# An antibody Fv against a jute pectinesterase inhibitor

A histidine stands out on the helical face of the pectinesterase inhibitor from Corchorus olitorius, ringed by hydrogen bonds from the light chain of the starting antibody. Every structure and effect described here is computed, and none has been confirmed by experiment.

Target: MVCTQRYDNALYALNMTAIPAFDEKNYYEAYHAVSIAGHCATTCNDVCNEGGLTMFQQHNNEIYAFTSVVQSLLIKLVPADQL

Starting design: VH: QVQLTESGPGLVAPSQSLSITCTVSGFSLTSHEVHWVRQPPGKGLEWLVVISSKGRTAYNSALKSRLSISKDNSKSQVFLKMNSLQTDDTAMYYCARGLSMLYWGQGTTLTVSS VL: DIELTQSPATLSVTPGDSVSLSCRASQSVGNHLHWYQQKSHESPRLLIKYASTLESGIPSRFSGSGSGTDFTLSINSVETEDFGMYFCQQIDIPRYTFGGGTKLEIK

This is the structural model for those sequences.
């Protein structure tokens, strides 16, 4: 339930915020929208680990890793004066 | 230059419905999301709703049953509609662009009074 | 919903003082938090985005810090133009809630 909301928010951040920002060459906003998506996975892990439910942990770790890689590529496109 | 301008009826009676328009210039609604935020007199800011560049929406759940948002990309207009107005809906209504909300309109006052 | 609690509600200072305003989130928002200034009869003005990035055109006496649940807006050597309301906003998940605000006023 919390993870479902978090995954829905991650998809919103990627599809409705990050991609349009990238298409407009607003790489700073795209970077942060991807950060929001990654944080959704972290938050899902935090809730599940507190409850002793580890079945989503690997999936969440993979989501976070993918968003981290995307951010590392996007940061190279962000103008230096926005860092 | 980026501009947002809100327009609305100003004064409305309770139980009526309202439409407020945000007219934008300097950017395309197909590339940027637009938010609505309100501020009752002397009070803080309350986020209402967003419409994404692709037409997806997210609502303040406390108000979702009374709110709808739509847009016309070709006219550069975003529409906020609210049903069943009450006196506590009296506020300044703003539209703002983007997740960081750097660009805000000047706001339009809605007064709900008998 | 994520609640944002700003403290203090009112902060009375003399120009030249340095001040810190607090915003606490009910759950982690990462660094996805913005700070706004609002003067009477004006729209909010973005000061700090993503917890610590100063918006272009904002004086360098403003700075932001924090992550997770505890955030601070700092003003080094307050000027008379700085008096007004300050709001934090989280943009981590919808509903993108605002804090209740801190009023910065002259002593």
């Amino acid at each position: 339930m919390v993870c479902t909301q978090r995954y829905d928010n991650a998809l919103y951040a990627l599809n409705m915020t990050a991609i349009p920002a990238f298409d407009e060459k607003n790489y700073y906003e795209a970077y942060h929208a991807v950060s929001i998506a990654g944080h959704c996975a972290t938050t899902c892990n935090d809730v599940c680990n507190e409850g002793g439910l580890t079945m989503f942990q690997q999936h969440n770790n993979e989501i976070y890793a993918f968003t981290s890689v995307v951010q590392s590529l996007l940061i190279k496109l962000v103008p230096a004066d926005q860092l | 230059q980026v501009q947002l301008t809100e327009s609305g009826p100003g004064l409305v009676a309770p139980s009526q419905s309202l439409s407020i328009t945000c007219t934008v210039s300097g950017f395309s609604l197909t590339s940027h999301e637009v938010h609505w935020v309100r501020q009752p007199p002397g009070k803080g800011l309350e986020w209402l709703v967003v419409i994404s560049s692709k037409g997806r929406t997210a609502y303040n759940s406390a108000l979702k049953s009374r709110l709808s948002i739509s847009k016309d990309n070709s006219k550069s207009q975003v529409f906020l509609k609210m049903n069943s107005l009450q006196t506590d809906d009296t506020a300044m209504y703003y539209c703002a662009r983007g997740l960081s909300m750097l660009y805000w309109g000047q706001g339009t006052t809605l007064t709900v009074s008998s | 919903d994520i609640e944002l609690t700003q403290s203090p509600a009112t902060l009375s200072v003399t120009p030249g003082d340095s001040v810190s305003l607090s915003c606490r989130a009910s759950q982690s928002v990462g660094n996805h938090l913005h700070w706004y200034q609002q003067k009477s009869h004006e729209s909010p003005r973005l000061l700090i985005k993503y917890a610590s990035t100063l918006e272009s055109g904002i004086p360098s006496r403003f700075s932001g810090s924090g992550s997770g649940t505890d955030f601070t807006l700092s003003i080094n050597s307050v000027e008379t133009e700085d008096f007004g309301m300050y709001f934090c906003q989280q943009i981590d998940i919808p509903r993108y809630t605002f804090g209740g605000g801190t009023k910065l006023e002259i002593k």

Antibody residues are marked VH or VL and numbered sequentially along each chain; unmarked residues belong to the target. Each mutant is built on and compared with the working design, the best so far.

## Glu24 and the VL face

Is the VH S31R mutant predicted to bind the target less well than the starting design?

Result: No, about as well. In CDR-H1, serine's hydrogen bond to Glu24 gives way to a salt bridge and packing from arginine. The charges match, but the mutation is not kept.

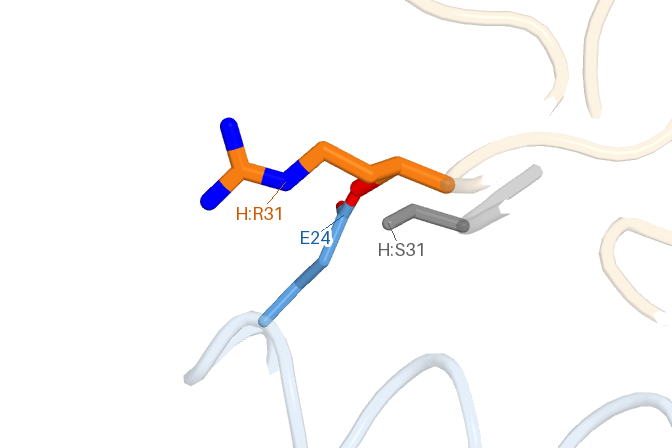
VH S31R beside Glu24, with the old side chain gray, the new one orange and the target blue. Dashes in these pictures mark polar contacts in a single prediction; the text follows the consensus of the predictions, so the two can differ.

Is predicted complex formation favoured or disfavoured by VL H32F + Y50R?

Result: Strongly disfavoured. VL His32 (CDR-L1) ordinarily hydrogen-bonds to Ser35 and packs against Ile36 and His39, while VL Tyr50 (CDR-L2) lies against the target's Tyr28 and His32 and hydrogen-bonds to Glu29. Phenylalanine lacks a polar group and arginine an aromatic ring. Either could matter, but the mutant cannot be placed reliably.

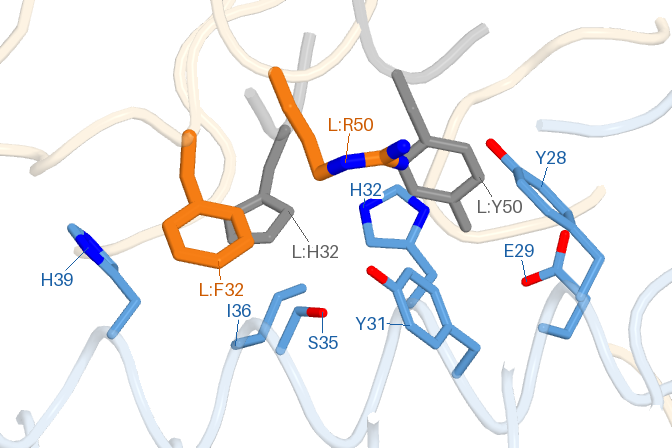
VL H32F + Y50R with the target's Tyr28, Glu29, His32, Ser35, Ile36 and His39.

Following VH S31R + VL I93L, how does predicted binding compare with the working design?

Result: It is better, and both mutations are carried forward. VH Arg31 again pairs with Glu24. In CDR-L3, isoleucine packed only on Arg6, whereas leucine also reaches Gln5 and Asn9; VH Glu33 loses its hydrogen bond to Thr17. Since the arginine alone changed little, the leucine probably makes the difference.

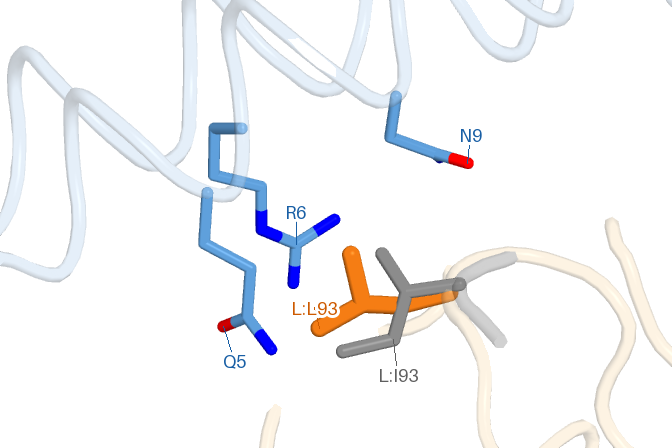
VL I93L with Gln5, Arg6 and Asn9.

## Tyr12 and CDR-L3

Is the VH V50L mutant expected to bind less well than the working design?

Result: No, just as well. Valine in CDR-H2 only grazes Tyr12, and the longer leucine packs against it, but VH Arg56 loses its packing on Met16. The changes may cancel, and valine stays.

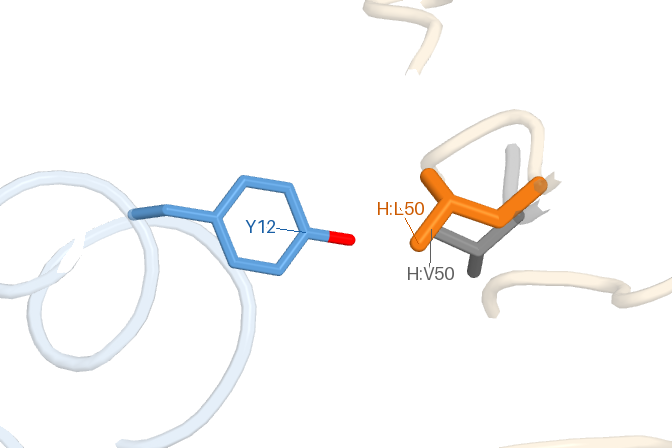
VH V50L next to Tyr12.

Does VL D92L favour or disfavour the modelled complex?

Result: It strongly disfavours it. This CDR-L3 aspartate forms a salt bridge with Arg6, hydrogen-bonds to His39 and bonds to Asn9 through its backbone. With leucine, no dependable binding arrangement emerges, suggesting that this polar cluster needs the carboxylate.

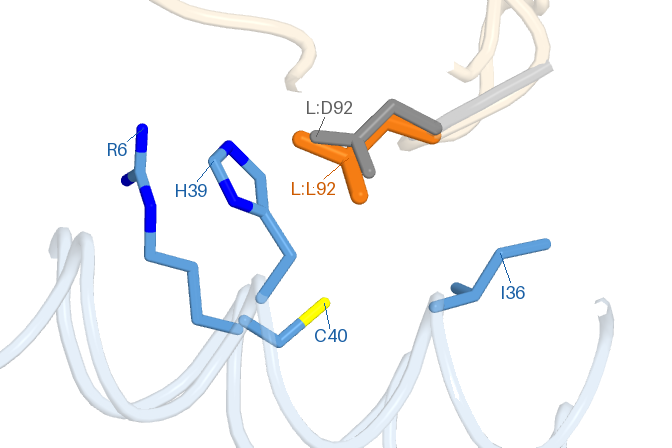
VL D92L among Arg6, Ile36 and His39.

After VL Y96H, how does predicted binding compare?

Result: It is comparable, so tyrosine stays. Its slight contact with Asn9 and Tyr12 disappears with the smaller ring. Elsewhere, VH Arg56 gains a salt bridge to Asp8 and VH Leu99 packs on Thr17 and Ile36, perhaps offsetting lost VL contacts with Arg6 and Ile36.

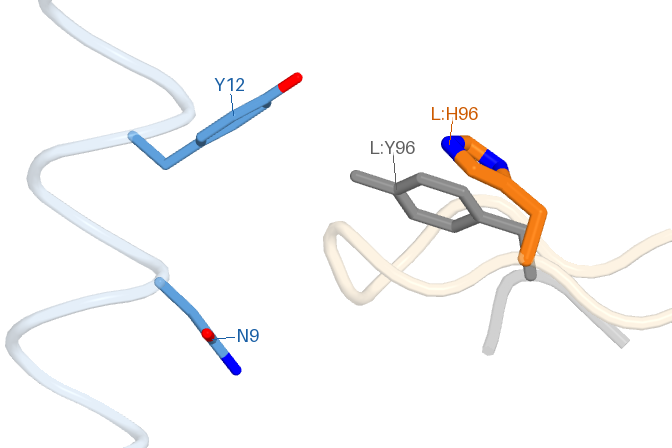
VL Y96H near Asn9 and Tyr12.

Is the VL P94F mutant predicted to bind less well?

Result: No, it binds better in the model and becomes the working design. Proline only skims Gln5 and Asn9, while phenylalanine packs on Asn9 and hydrogen-bonds to it through the backbone. Removing proline frees a backbone NH, which may help alongside the added bulk. VH contacts with Thr17 also form, though VH Ser100 loses its bond to Glu29.

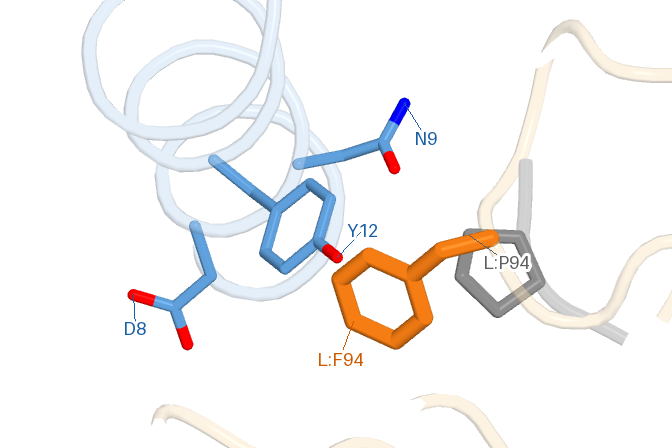
VL P94F with Asp8, Asn9 and Tyr12.

## CDR-H1 and the VL loops

Is predicted complex formation favoured or disfavoured by VH E33Q?

Result: Neither, and it is not kept. Glutamate hydrogen-bonds to Tyr12 and Thr17; glutamine retains only the Thr17 bond, amid small gains and losses nearby. A charge seems unnecessary here.

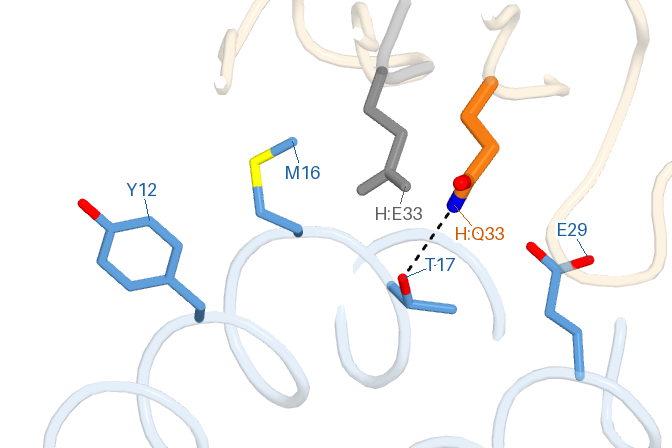
VH E33Q with Tyr12, Met16 and Thr17.

Following VH R31K + E33M, how does expected binding compare?

Result: It is about the same, and the working design stands. Lysine packs on Glu24 without arginine's salt bridge, and methionine replaces glutamate's hydrogen bonds with packing on Thr17. New CDR-H2 packing on Asn15, Met16 and Pro20 may compensate.

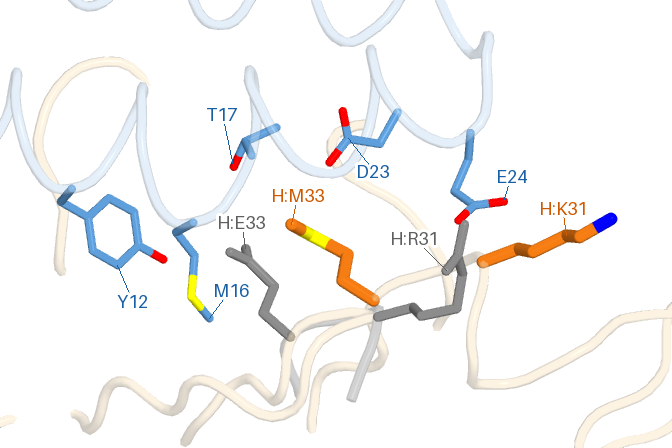
VH R31K + E33M with Tyr12, Met16, Thr17 and Glu24.

Is the VL G30A + L33V + R95P mutant predicted to bind less well?

Result: No, better, and all three are carried forward. In CDR-L1, alanine's methyl packs on His39, which glycine only brushed, while VL His32 gives up its packing there. VL positions 33 and 95 have no lasting target contact before or after, but could shape their loops. VH gains hydrogen bonds to the Asn15 backbone and Glu29 and loses one to Thr17. No single mutation can take the credit.

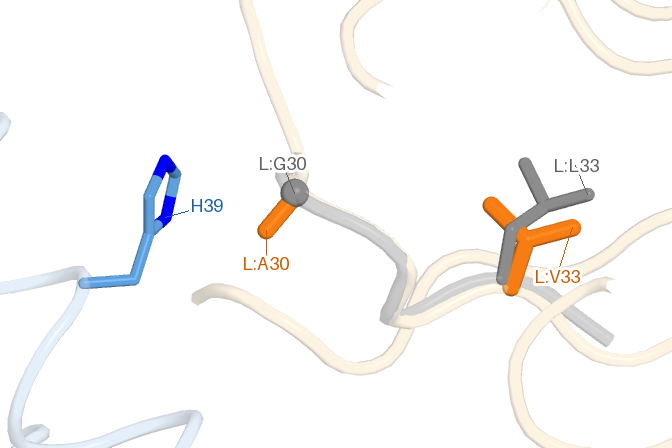
VL G30A + L33V, with His39 shown.

Does VH R31I + E33I + VL I91V favour or disfavour the modelled complex?

Result: It strongly disfavours it. VH Ile31 packs on Glu24 but cannot pair with its charge, and VH position 33 remains in only light contact. In CDR-L3, the shorter valine largely withdraws from Ile36. Lysine lost the same salt bridge harmlessly, so the Ile36 gap or weakened CDR-H2 contacts may contribute.

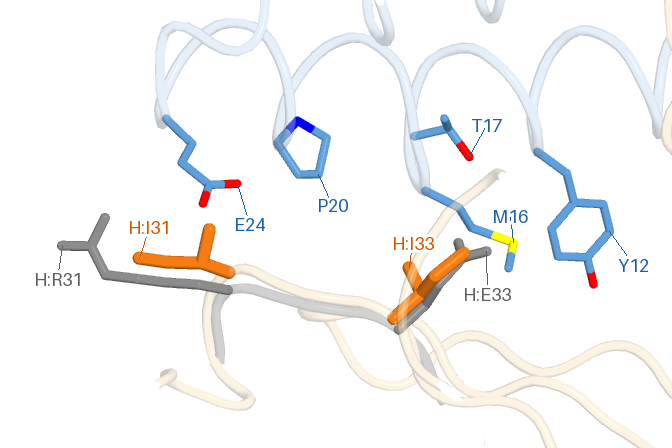
VH R31I + E33I with Met16, Thr17 and Glu24.

With VH R31D + VL L93I, how does predicted binding compare?

Result: It is worse. Aspartate puts a negative charge beside Glu24 in place of the salt bridge, so repulsion is plausible. VL Ile93 touches the same Gln5, Arg6 and Asn9 as leucine, but this reverses an apparently helpful mutation and may also cost something.

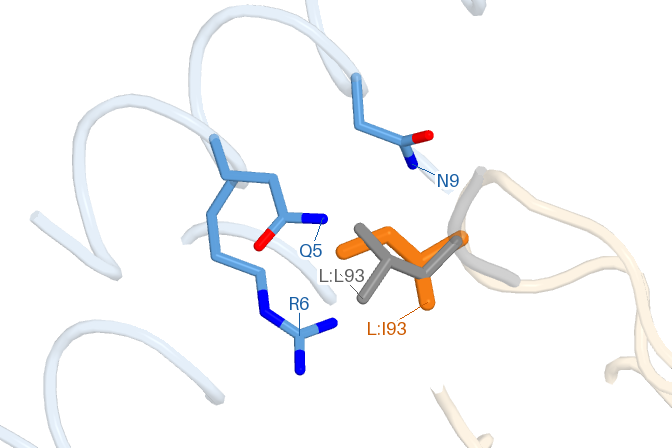
VL L93I against Gln5, Arg6 and Asn9.

## CDR-H2 and the Met16 patch

Is the VH R56E + VL V29I mutant expected to bind less well?

Result: No, equally well, and neither mutation is kept. Glutamate packs on Met16 as arginine did, suggesting that this contact depends little on charge. VL position 29 stays at the fringe of His39, and VL His32 regains its packing there.

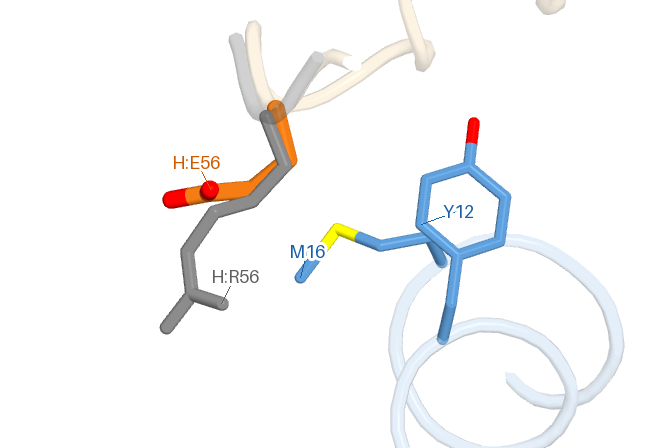
VH R56E near Tyr12 and Met16.

Is predicted complex formation favoured or disfavoured by VH S52K + R56K + L99I + VL H32N?

Result: Strongly disfavoured. In the working design, VH Ser52 packs on Tyr12 and Met16, VH Arg56 on Met16, VH Leu99 (CDR-H3) on Thr17, and VL His32 on Ser35 and Ile36. The mutant's placement is too uncertain to assign blame, though crowding by VH Lys52 and loss of the histidine ring are candidates.

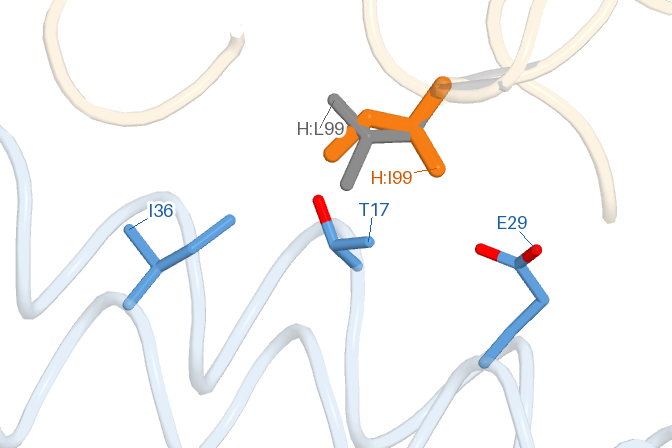
VH L99I, laid onto the earlier design's pose, with Thr17, Glu29 and Ile36.

Following VH E33Q + L99S + VL V29I + Y96H, how does predicted binding compare?

Result: It is better, and all four are carried forward. VH Gln33 hydrogen-bonds to Thr17 and the Met16 backbone, where glutamate had come to make only glancing contact. VH Ser99 gives up leucine's packing on Thr17, possibly making room for the amide. VL Ile29 still just brushes His39, and VL position 96 has no stable contact either way. All but VH L99S appeared in earlier mutants without benefit, so the serine or the combination may be responsible.

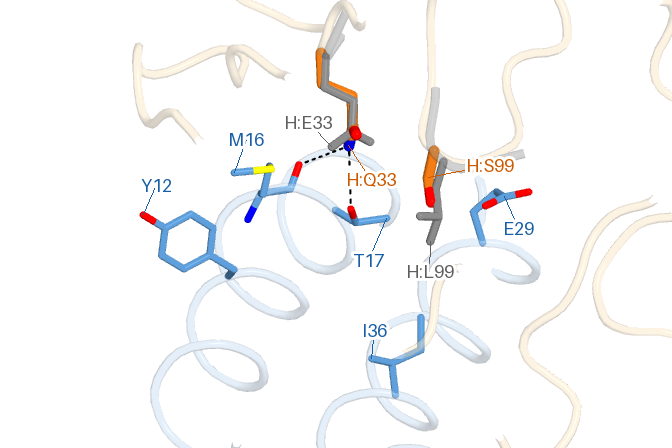
VH E33Q + L99S with Met16, Thr17 and Glu29.

Is the VH S52L + S53G + VL L93I mutant predicted to bind less well?

Result: Yes, much less well. VH Leu52 packs on Met16 as serine did, VH Gly53 loses a faint contact with Pro20, and VL Ile93 keeps leucine's partners. The salt bridge from VH Arg31 to Glu24 breaks, but the contacts do not fully explain so large a drop.

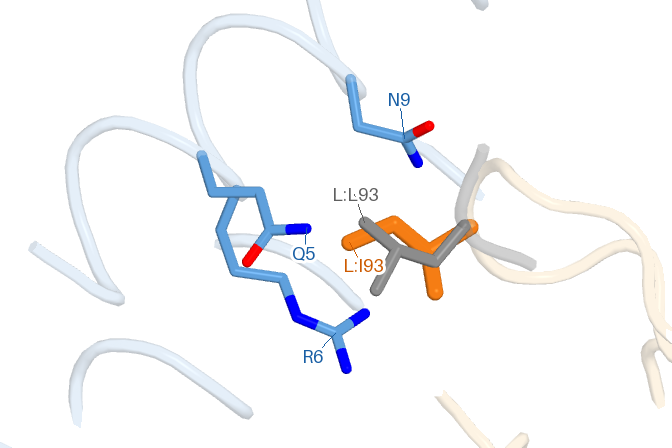
VL L93I beside Gln5, Arg6 and Asn9.

Does VH S52W + VL T53F + F94S favour or disfavour the modelled complex?

Result: It strongly disfavours it. VH Trp52 still packs on Met16. In CDR-L2, phenylalanine packs on Tyr28 and reaches Gln82, but loses threonine's hydrogen bond to Tyr28. VL Ser94 keeps the backbone bond to Asn9, yet drops the packing that phenylalanine now provides on Tyr12 and Met16. Either loss, or tryptophan's bulk, could be responsible.

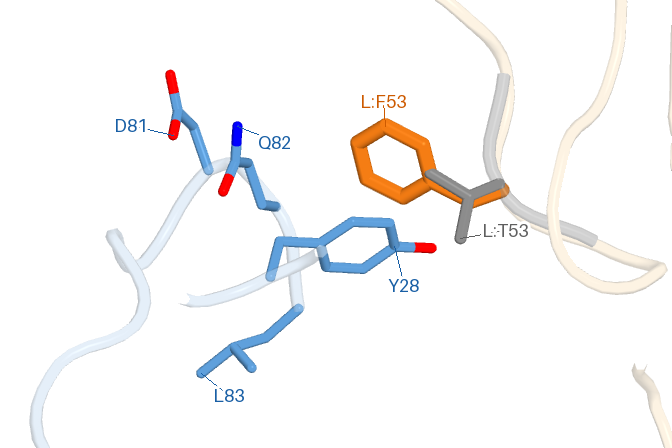
VL T53F with Tyr28 and Gln82.

## What the target wants

The best design carries VH S31R + E33Q + L99S and VL V29I + G30A + L33V + I93L + P94F + R95P + Y96H, and is predicted to bind far better than the start.

Final design: VH: QVQLTESGPGLVAPSQSLSITCTVSGFSLTRHQVHWVRQPPGKGLEWLVVISSKGRTAYNSALKSRLSISKDNSKSQVFLKMNSLQTDDTAMYYCARGSSMLYWGQGTTLTVSS VL: DIELTQSPATLSVTPGDSVSLSCRASQSIANHVHWYQQKSHESPRLLIKYASTLESGIPSRFSGSGSGTDFTLSINSVETEDFGMYFCQQIDLFPHTFGGGTKLEIK

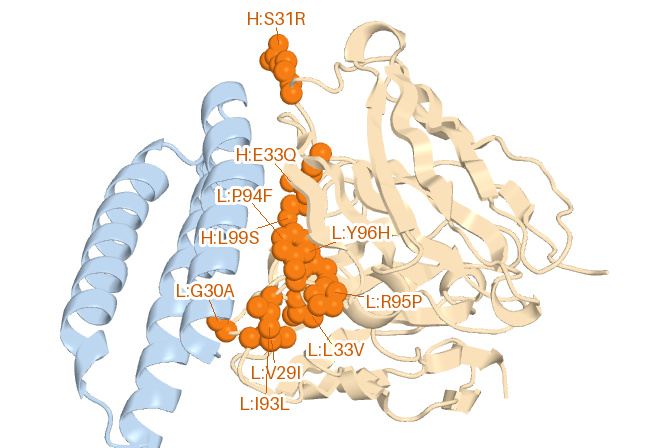
The whole final complex, with the target pale blue, the binder pale orange and side chains that differ from the start as orange spheres.

The predictions favour a polar VL core surrounded by close packing. The clearest preferences are an acidic VL Asp92 between Arg6 and His39, VL Leu93 across Gln5, Arg6 and Asn9, and aromatic VL Phe94 against Tyr12 and Met16. Evidence from combined mutations also supports polar rings at VL His32 and Tyr50, facing Ser35 and Glu29, a hydroxyl at VL Thr53 for Tyr28, VL Ile91 against Ile36, and a small VL Ala30 at His39.

VH appears more tolerant, with the predictions favouring a basic residue at position 31 opposite Glu24, and Gln33 together with a small residue at 99 near Thr17. They argue most directly against replacing VL Asp92 with a hydrophobic residue. More tentatively, they advise against an acid facing Glu24, replacing VL His32, or enlarging VH Ser52.